Scientist: The target is a (2Fe-2S)-binding protein from Pseudomonadota, with this sequence: MTKRTIVLMALAEVPVDRGRQCKVEGLDLALFRIGDAAYAIADSCPHQGASLANGKLQGALVSCPAHGLKFDVRTGCSSVSAELRTGNYPVRVIDGQIVLDIEEPQPQGVKEC

The starting binder is an antibody Fv: VH: EVQLVQSGAEVKKPGSSVKVSCKASGGTFSNSYISWVRQAPGQGLEWMGGINVDFGTTNYAQKFQGRVTITADESTSTAYMELSSLRSEDTAVYYCAREDFDLDVPTVSWGQGTLVTVSS VL: NFMLTQPHSVSESPGKTVTISCTRSSGSGKLLFYYWYQQRPGSAPTTVIYRDSQRPSGVPDRFSGSIDSSSNSASLTISGLKTEDEADYYCQSLPLDSTEYVFGGGTKLTVL

Structure prediction before any mutation:
Amino acid sequence: MTKRTIVLMALAEVPVDRGRQCKVEGLDLALFRIGDAAYAIADSCPHQGASLANGKLQGALVSCPAHGLKFDVRTGCSSVSAELRTGNYPVRVIDGQIVLDIEEPQPQGVKEC
Amino acid sequence: EVQLVQSGAEVKKPGSSVKVSCKASGGTFSNSYISWVRQAPGQGLEWMGGINVDFGTTNYAQKFQGRVTITADESTSTAYMELSSLRSEDTAVYYCAREDFDLDVPTVSWGQGTLVTVSS
Amino acid sequence: NFMLTQPHSVSESPGKTVTISCTRSSGSGKLLFYYWYQQRPGSAPTTVIYRDSQRPSGVPDRFSGSIDSSSNSASLTISGLKTEDEADYYCQSLPLDSTEYVFGGGTKLTVL
Repeated sequence: MTKRTIVLMALAEVPVDRGRQCKVEGLDLALFRIGDAAYAIADSCPHQGASLANGKLQGALVSCPAHGLKFDVRTGCSSVSAELRTGNYPVRVIDGQIVLDIEEPQPQGVKEC
Repeated sequence: EVQLVQSGAEVKKPGSSVKVSCKASGGTFSNSYISWVRQAPGQGLEWMGGINVDFGTTNYAQKFQGRVTITADESTSTAYMELSSLRSEDTAVYYCAREDFDLDVPTVSWGQGTLVTVSS
Repeated sequence: NFMLTQPHSVSESPGKTVTISCTRSSGSGKLLFYYWYQQRPGSAPTTVIYRDSQRPSGVPDRFSGSIDSSSNSASLTISGLKTEDEADYYCQSLPLDSTEYVFGGGTKLTVL
């Protein structure tokens, strides 16, 4: 497996009291900033599909703007149910830029069939 | 303090439509969810649908799908519910209810209700 | 069709405690959270419990809400009953597998 690093955006582009949408590689991400750290979860609320990036961030919890479901942006987990979650995408901050590592299949004959 | 003021009572004939308004004051109208709930005489509360004002996204109860339209006008802080093809069983008090996501005091605010009477 | 079952009526004396249940009566999906509304005759509903257990401003602390996630149920408890608590009480919830809010059938509380 070969890793590929994608630069998403500068940390400074992410608001402190809500998130910011980022579309990359077929993913719809919601990016959040807490201090100097960044977090990424799937942007679509698992209940109704509303954008979590537009929700209000308080501490580590974002409130979905549709029905107010709260999710921990560090994990994607809901405060109301262990089974209710959004996707979680670990990101890093390198030189003020939020980066995401994506694993790609290494070229091998059998995988190309 | 959030207040919801609805339009006045209406008498309608079967087959017609009614449009009820709900004017909001207080809070942040754009960051709210507005539901429409009806109550037939002597009956319980029945959710009809709602709208996320910021996104304009609507959800309707399947019972009313195709007959109800919910809209919101941010410039006037007013939500609307239109129910078409009225029948006598649509006689009810219609309420709007608002959940404002930016308030420090979490609650659902209710309008005073609008009586709609459907009779020939 | 109702997904939430409440007792049709409950009664209790002033100063006592009453608990009103709200249980999913059909389907097996999780319910996300519960609201409780009080409605006096001829009046609009008012919110007494927001999202499981929070009391809106002005609601006395003798009103409390609780949930039991394992049984898909919620309860409204009113302690120190007063005659002004006589009203209809409705629960409302949002199922995980639906975009439709659901009301319970309502409970008439009589304070004798």

Where do they meet?

Colleague: Around target His47, Gln48 and the stretch from Pro65 to Leu69. Binder residues carry HC or LC for heavy or light chain, and each chain is numbered sequentially. HC Tyr33 rests against target His67, HC Phe55 against Pro65, and LC Leu32 against His47 and Leu69. All structures and binding outcomes here are computed, not measured.

Scientist: Which way does affinity move with HC F101L, HC D102E and LC D97S together?

Colleague: Sharply upward in the prediction, making this variant the current lead. In CDR-H3, HC Phe101 lies along target Pro65 to Gly68, whereas leucine keeps only Gly68 and adds a backbone hydrogen bond to Lys70. HC Asp102 grazes target Lys56, while the longer glutamate hydrogen-bonds to Gln58. LC position 97 has no steady contact either way. The loop may sit better, but no single mutation can take the credit.

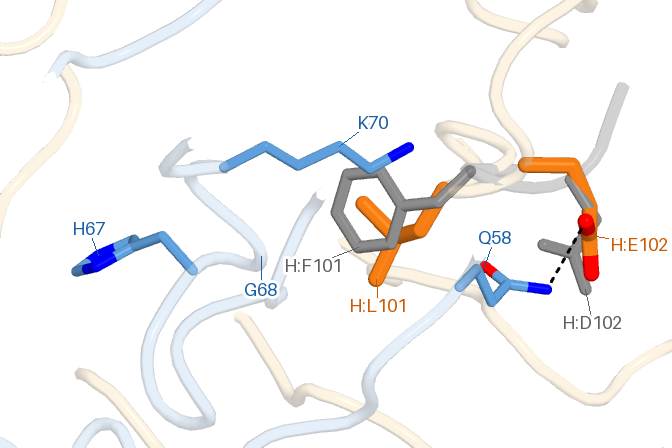
HC F101L and D102E near target Gln58, Gly68 and Lys70, with the old binder laid onto the new pose, old side chains gray, new ones orange and target residues blue. The close-ups each come from a single predicted structure, whose polar contacts are dashed; the text follows the consensus of the predictions, so the two can differ.

Scientist: Can the HC E102D variant out-bind the current lead?

Colleague: No, it is predicted to tie. Aspartate gives up the hydrogen bond to target Gln58, while the LC Ser97 backbone gains one to Gln48. Glutamate stays, though it seems unnecessary for the earlier gain.

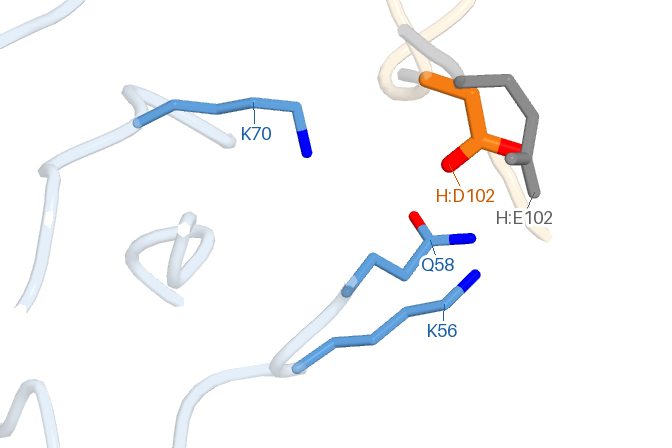
HC E102D beside target Lys56, Gln58 and Lys70.

Scientist: Does LC L32Y disrupt association with the target?

Colleague: Yes, predicted association suffers badly. This CDR-L1 leucine nestles against target His47 and Leu84, and its backbone hydrogen-bonds to Ser81. Tyrosine may be too bulky there, but the variant cannot be placed reliably, so its contacts are unknown.

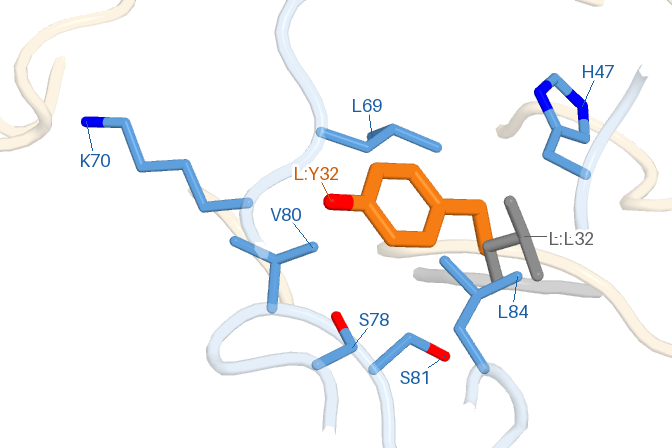
LC L32Y laid onto the earlier design's pose, near target His47, Leu69, Ser81 and Leu84.

Scientist: Are HC L101F, LC L32I and LC Y34F together predicted to strengthen or weaken binding?

Colleague: To weaken it greatly. Both leucines touch the target in the current lead, while LC Tyr34 makes no lasting contact. The variant has no trustworthy binding arrangement, so the damage cannot be divided among the mutations.

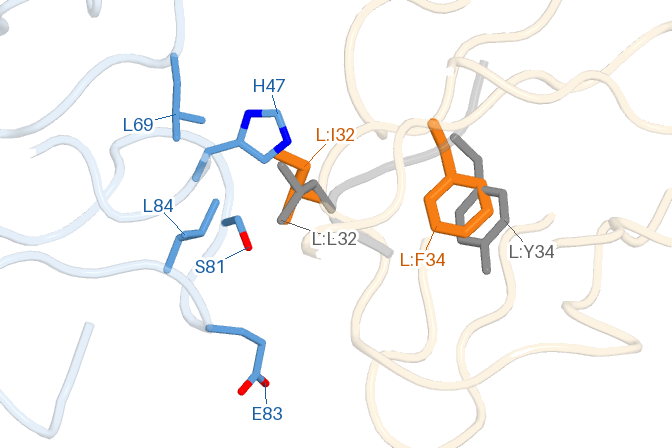
LC L32I and Y34F with target His47, Leu69, Ser81 and Leu84.

Scientist: How does HC N59T compare with the current lead?

Colleague: It probably matches it in predicted binding. HC Asn59, in CDR-H2, hydrogen-bonds to target His67, which threonine only brushes. New contacts elsewhere, including HC Phe55 with target Lys56 and HC Thr57 with Pro65, may compensate. Asparagine is kept.

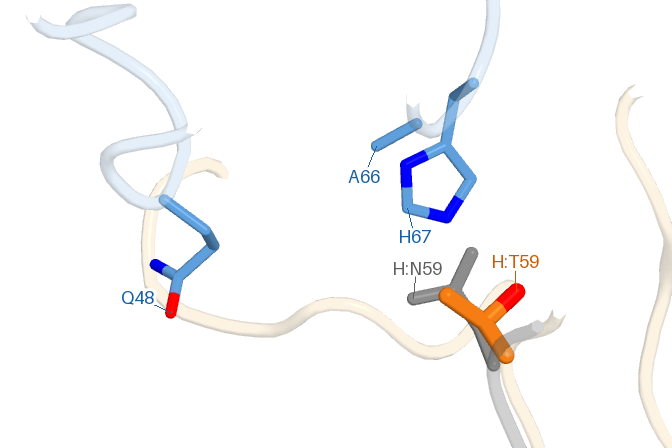
HC N59T beside target Gln48, Ala66 and His67.

Scientist: Which direction does affinity take with LC F33L?

Colleague: Predicted affinity falls steeply. The CDR-L1 phenylalanine leans on target Leu69. Leucine meets Val80 instead, and neighbouring LC Leu32 loses its backbone hydrogen bond to target Ser81. The ring probably both covers a hydrophobic patch and positions the loop, which a smaller greasy side chain may not manage.

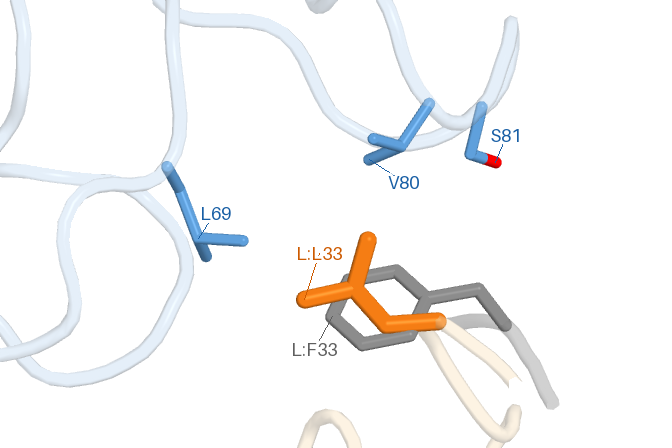
LC F33L with target Leu69, Val80 and Ser81.

Scientist: Can HC Y33T bind better than the current lead?

Colleague: No, it is predicted to fall far short. HC Tyr33, in CDR-H1, lies against target His67, and with threonine no dependable complex emerges. A short, branched side chain plausibly cannot replace the broad surface that a ring offers histidine.

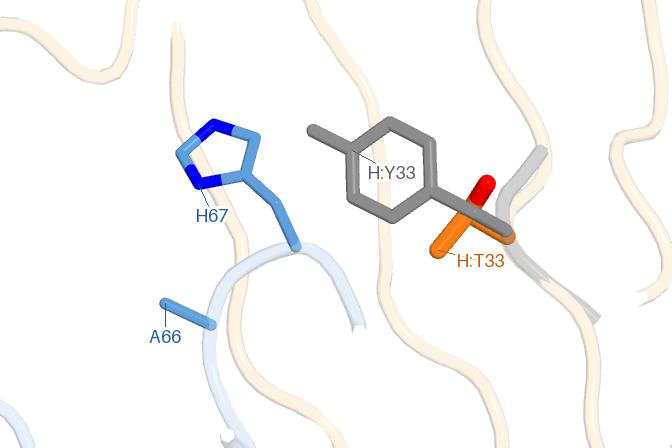
HC Y33T laid onto the earlier design's pose, beside target Ala66 and His67.

Scientist: Does HC D54E disrupt association?

Colleague: No, modelled association is about the same. The CDR-H2 aspartate hardly reaches target Lys56, whereas glutamate forms a salt bridge with it, as does HC Glu102. However, HC Asn31 loses its hydrogen bond to that lysine, so this may be just an exchange of partners. Aspartate stays.

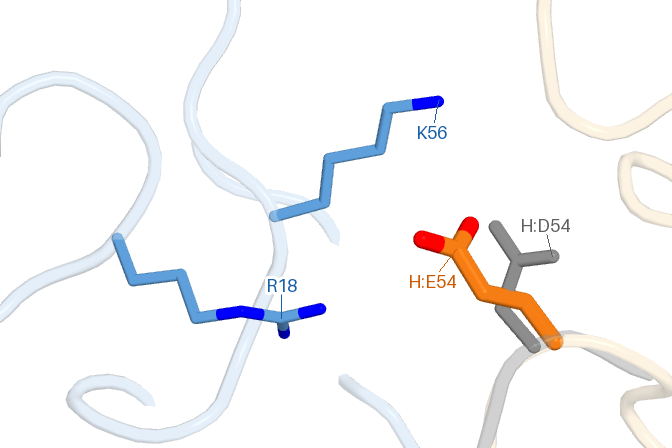
HC D54E with target Arg18 and Lys56.

Scientist: Is LC R51N predicted to strengthen or weaken binding?

Colleague: To strengthen it, and this variant becomes the current lead. The CDR-L2 arginine presses on target Val80, while asparagine only skims Ser79 and Val80. The gains appear in CDR-H3: HC Leu103 trades packing against target Lys70 for a backbone hydrogen bond, and HC Asp104 gains contact with Leu61 and a backbone hydrogen bond to Ser79. Removing a long, charged side chain may let that loop settle against the target.

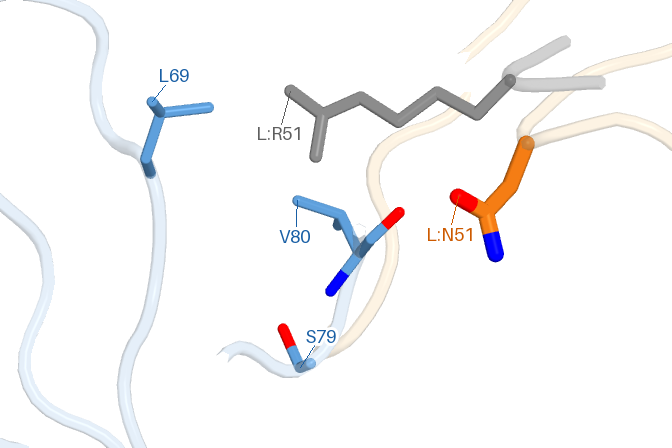
LC R51N near target Leu69, Ser79 and Val80.

Scientist: How does LC L32I alone fare against the current lead?

Colleague: It probably underperforms, with weaker predicted binding. Isoleucine still touches target His47 and Leu84, but the backbone hydrogen bond to Ser81 disappears. Branching next to the backbone may shift the loop, even with size and hydrophobicity preserved.

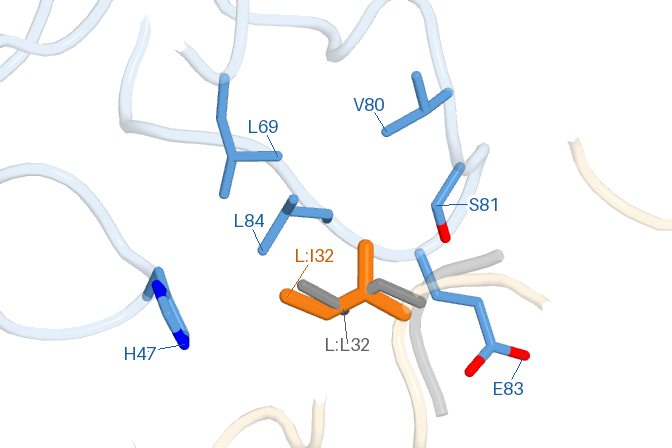
LC L32I among target His47, Ser81 and Leu84.

Scientist: Where does affinity go with HC N31D, LC F33L and LC T99P?

Colleague: Downward, by prediction. HC position 31 swaps a hydrogen bond to target Gln58 for a salt bridge with Lys56, while HC Asp54 loses its own bridge to that lysine. LC Leu33 keeps target Val80 but misses Leu69, and LC Pro99 retains Gln48 and the backbone bond to His67. CDR-H3 also loses some hold on target Lys70 and Leu61. LC F33L is a likely contributor, given its earlier result alone.

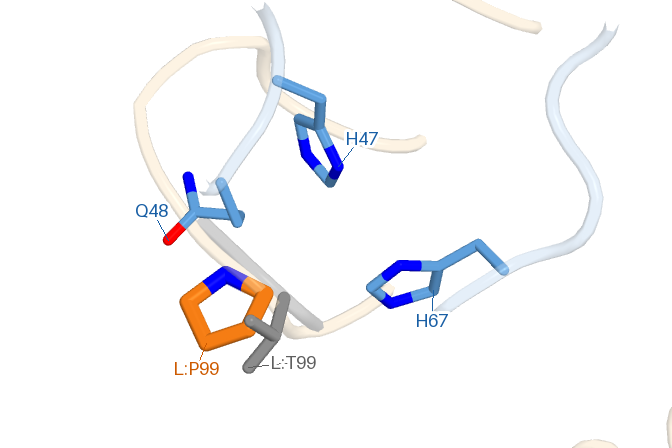
LC T99P, one of this variant's mutations, near target His47, Gln48 and His67.

Scientist: Can LC T99P by itself out-bind the current lead?

Colleague: Yes, it is predicted to, and it becomes the current lead. Like threonine, this CDR-L3 proline touches target Gln48 and hydrogen-bonds through its backbone to His67. Packing against His67 actually drops, both here and at LC Leu94, so the contacts do not explain the gain. Proline may stiffen the loop in a useful shape. A helpful mutation can evidently hide inside a losing combination.

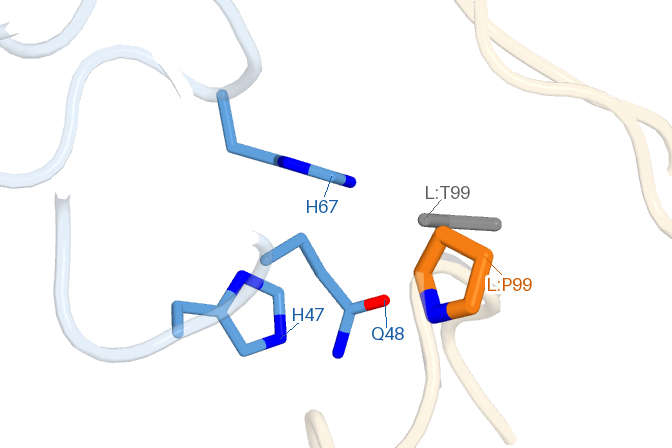
LC T99P beside target His47, Gln48 and His67.

Scientist: Does HC L101H disrupt association with the target?

Colleague: Yes, computed association weakens. Histidine preserves leucine's contact with target Gly68 and backbone bond to Lys70. Further along CDR-H3, though, HC Asp104 lets go of target Leu61 and Ser79, and HC Val105 leaves Val80. The polar ring may displace the rest of the loop.

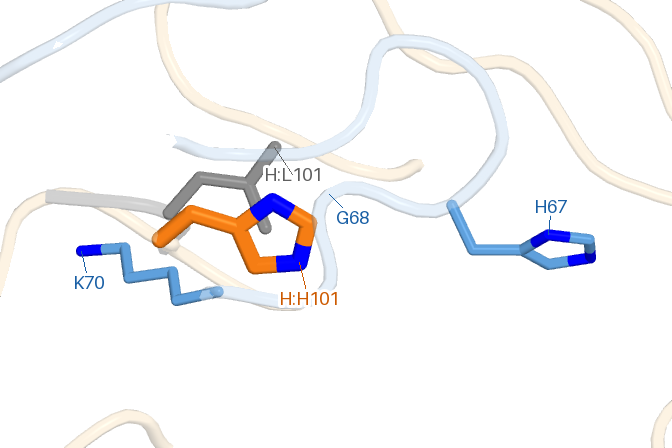
HC L101H with target His67, Gly68 and Lys70.

Scientist: Should HC N31E, HC N52S and LC L32H strengthen or weaken binding?

Colleague: They are predicted to weaken it severely. In the current lead, HC Asn31 hydrogen-bonds to target Lys56, HC Asn52 to the Pro65 backbone, and the LC Leu32 backbone to Ser81. The variant finds no convincing placement. Losing the leucine is a reasonable suspect, but nothing here isolates it.

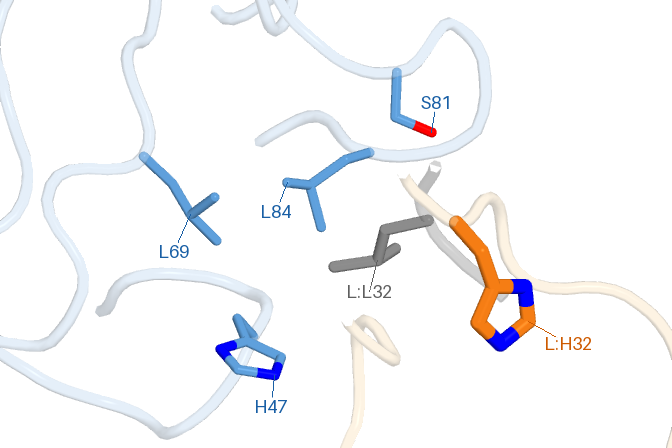
LC L32H laid onto the earlier design's pose, near target His47, Leu69, Ser81 and Leu84.

Scientist: How do LC L32Y, L96K and S97N together compare with the current lead?

Colleague: They probably underperform it, by a wide predicted margin. LC Tyr32 touches target Ser81 and Leu84 but loses His47 and the backbone hydrogen bond. In CDR-L3, position 96 keeps its backbone bond to target Gln48, and position 97 still only grazes it. That points toward the tyrosine, which also fares badly alone.

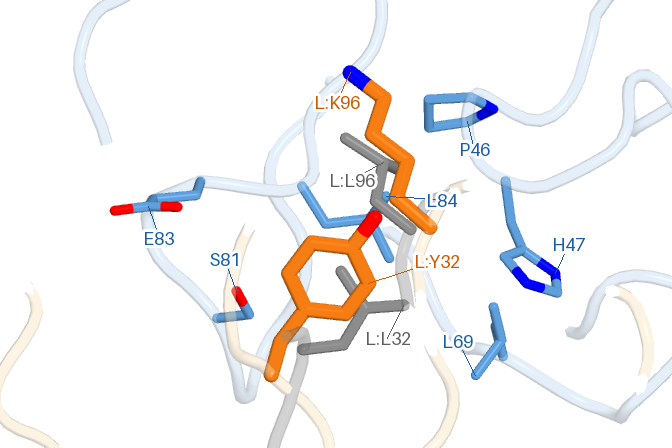
LC L32Y and L96K with target Pro46, His47, Ser81 and Leu84.

Scientist: Which way does affinity move with HC T57Q, LC L32S and LC L96Y?

Colleague: Far downward in the prediction. HC Gln57 keeps target Ala66 but loses threonine's packing and hydrogen bond at Pro65. Small, polar LC Ser32 holds none of leucine's contacts. LC Tyr96 gives up the backbone bond to target Gln48, instead touching Leu84 and hydrogen-bonding to the Glu83 and Leu84 backbone. Those additions apparently cannot cover the losses, though each mutation's share is unknown.

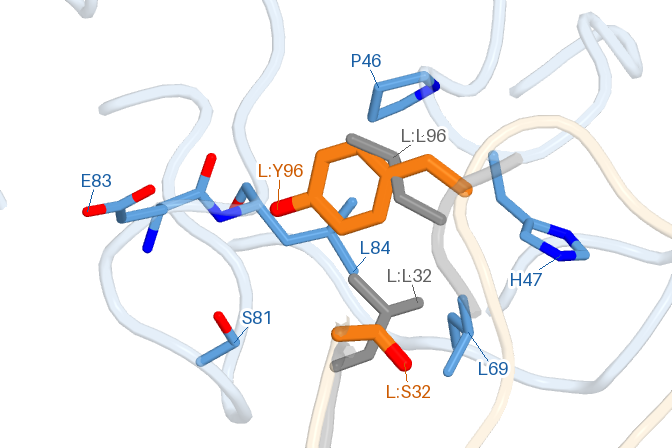
LC L96Y and L32S near target His47, Ser81, Glu83 and Leu84.

Scientist: Which design is best overall?

Colleague: The one carrying HC F101L and D102E with LC R51N, D97S and T99P. It is predicted to bind far better than the start, with a confidently modelled interface. Its sequence is: VH: EVQLVQSGAEVKKPGSSVKVSCKASGGTFSNSYISWVRQAPGQGLEWMGGINVDFGTTNYAQKFQGRVTITADESTSTAYMELSSLRSEDTAVYYCAREDLELDVPTVSWGQGTLVTVSS VL: NFMLTQPHSVSESPGKTVTISCTRSSGSGKLLFYYWYQQRPGSAPTTVIYNDSQRPSGVPDRFSGSIDSSSNSASLTISGLKTEDEADYYCQSLPLSSPEYVFGGGTKLTVL

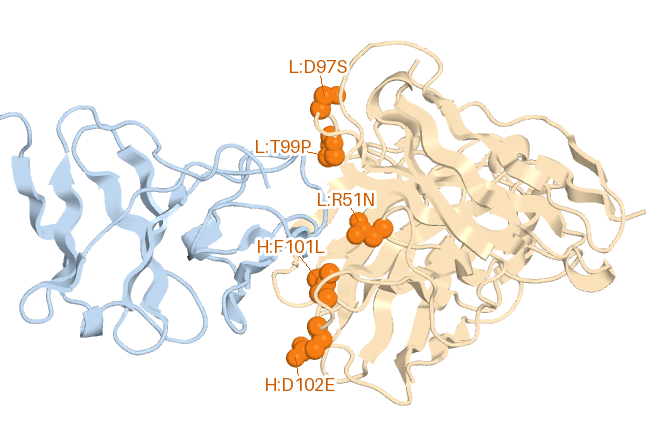
The whole final complex, with the target pale blue, the binder pale orange and side chains that differ from the start as orange spheres.

Scientist: What does this target want from a binder?

Colleague: The predictions favor closely fitted hydrophobic side chains in CDR-L1: LC Leu32 against target His47 and Leu84, with its backbone bonded to Ser81, and aromatic LC Phe33 over Leu69 and Val80. They also favor the ring of HC Tyr33 on target His67, and LC Pro99 beside Gln48. HC Leu101 and the compact LC Asn51 seem to help CDR-H3 lay its backbone against target Lys70 and Ser79.

There is more freedom at the polar contacts, where aspartate or glutamate at HC 54 and 102, and asparagine or threonine at HC 59, give similar predicted binding. An extra salt bridge to target Lys56 brings no evident reward. The predictions argue against replacing LC Leu32, even with isoleucine, shrinking the aromatic at position 33 of either chain, or putting histidine at HC 101.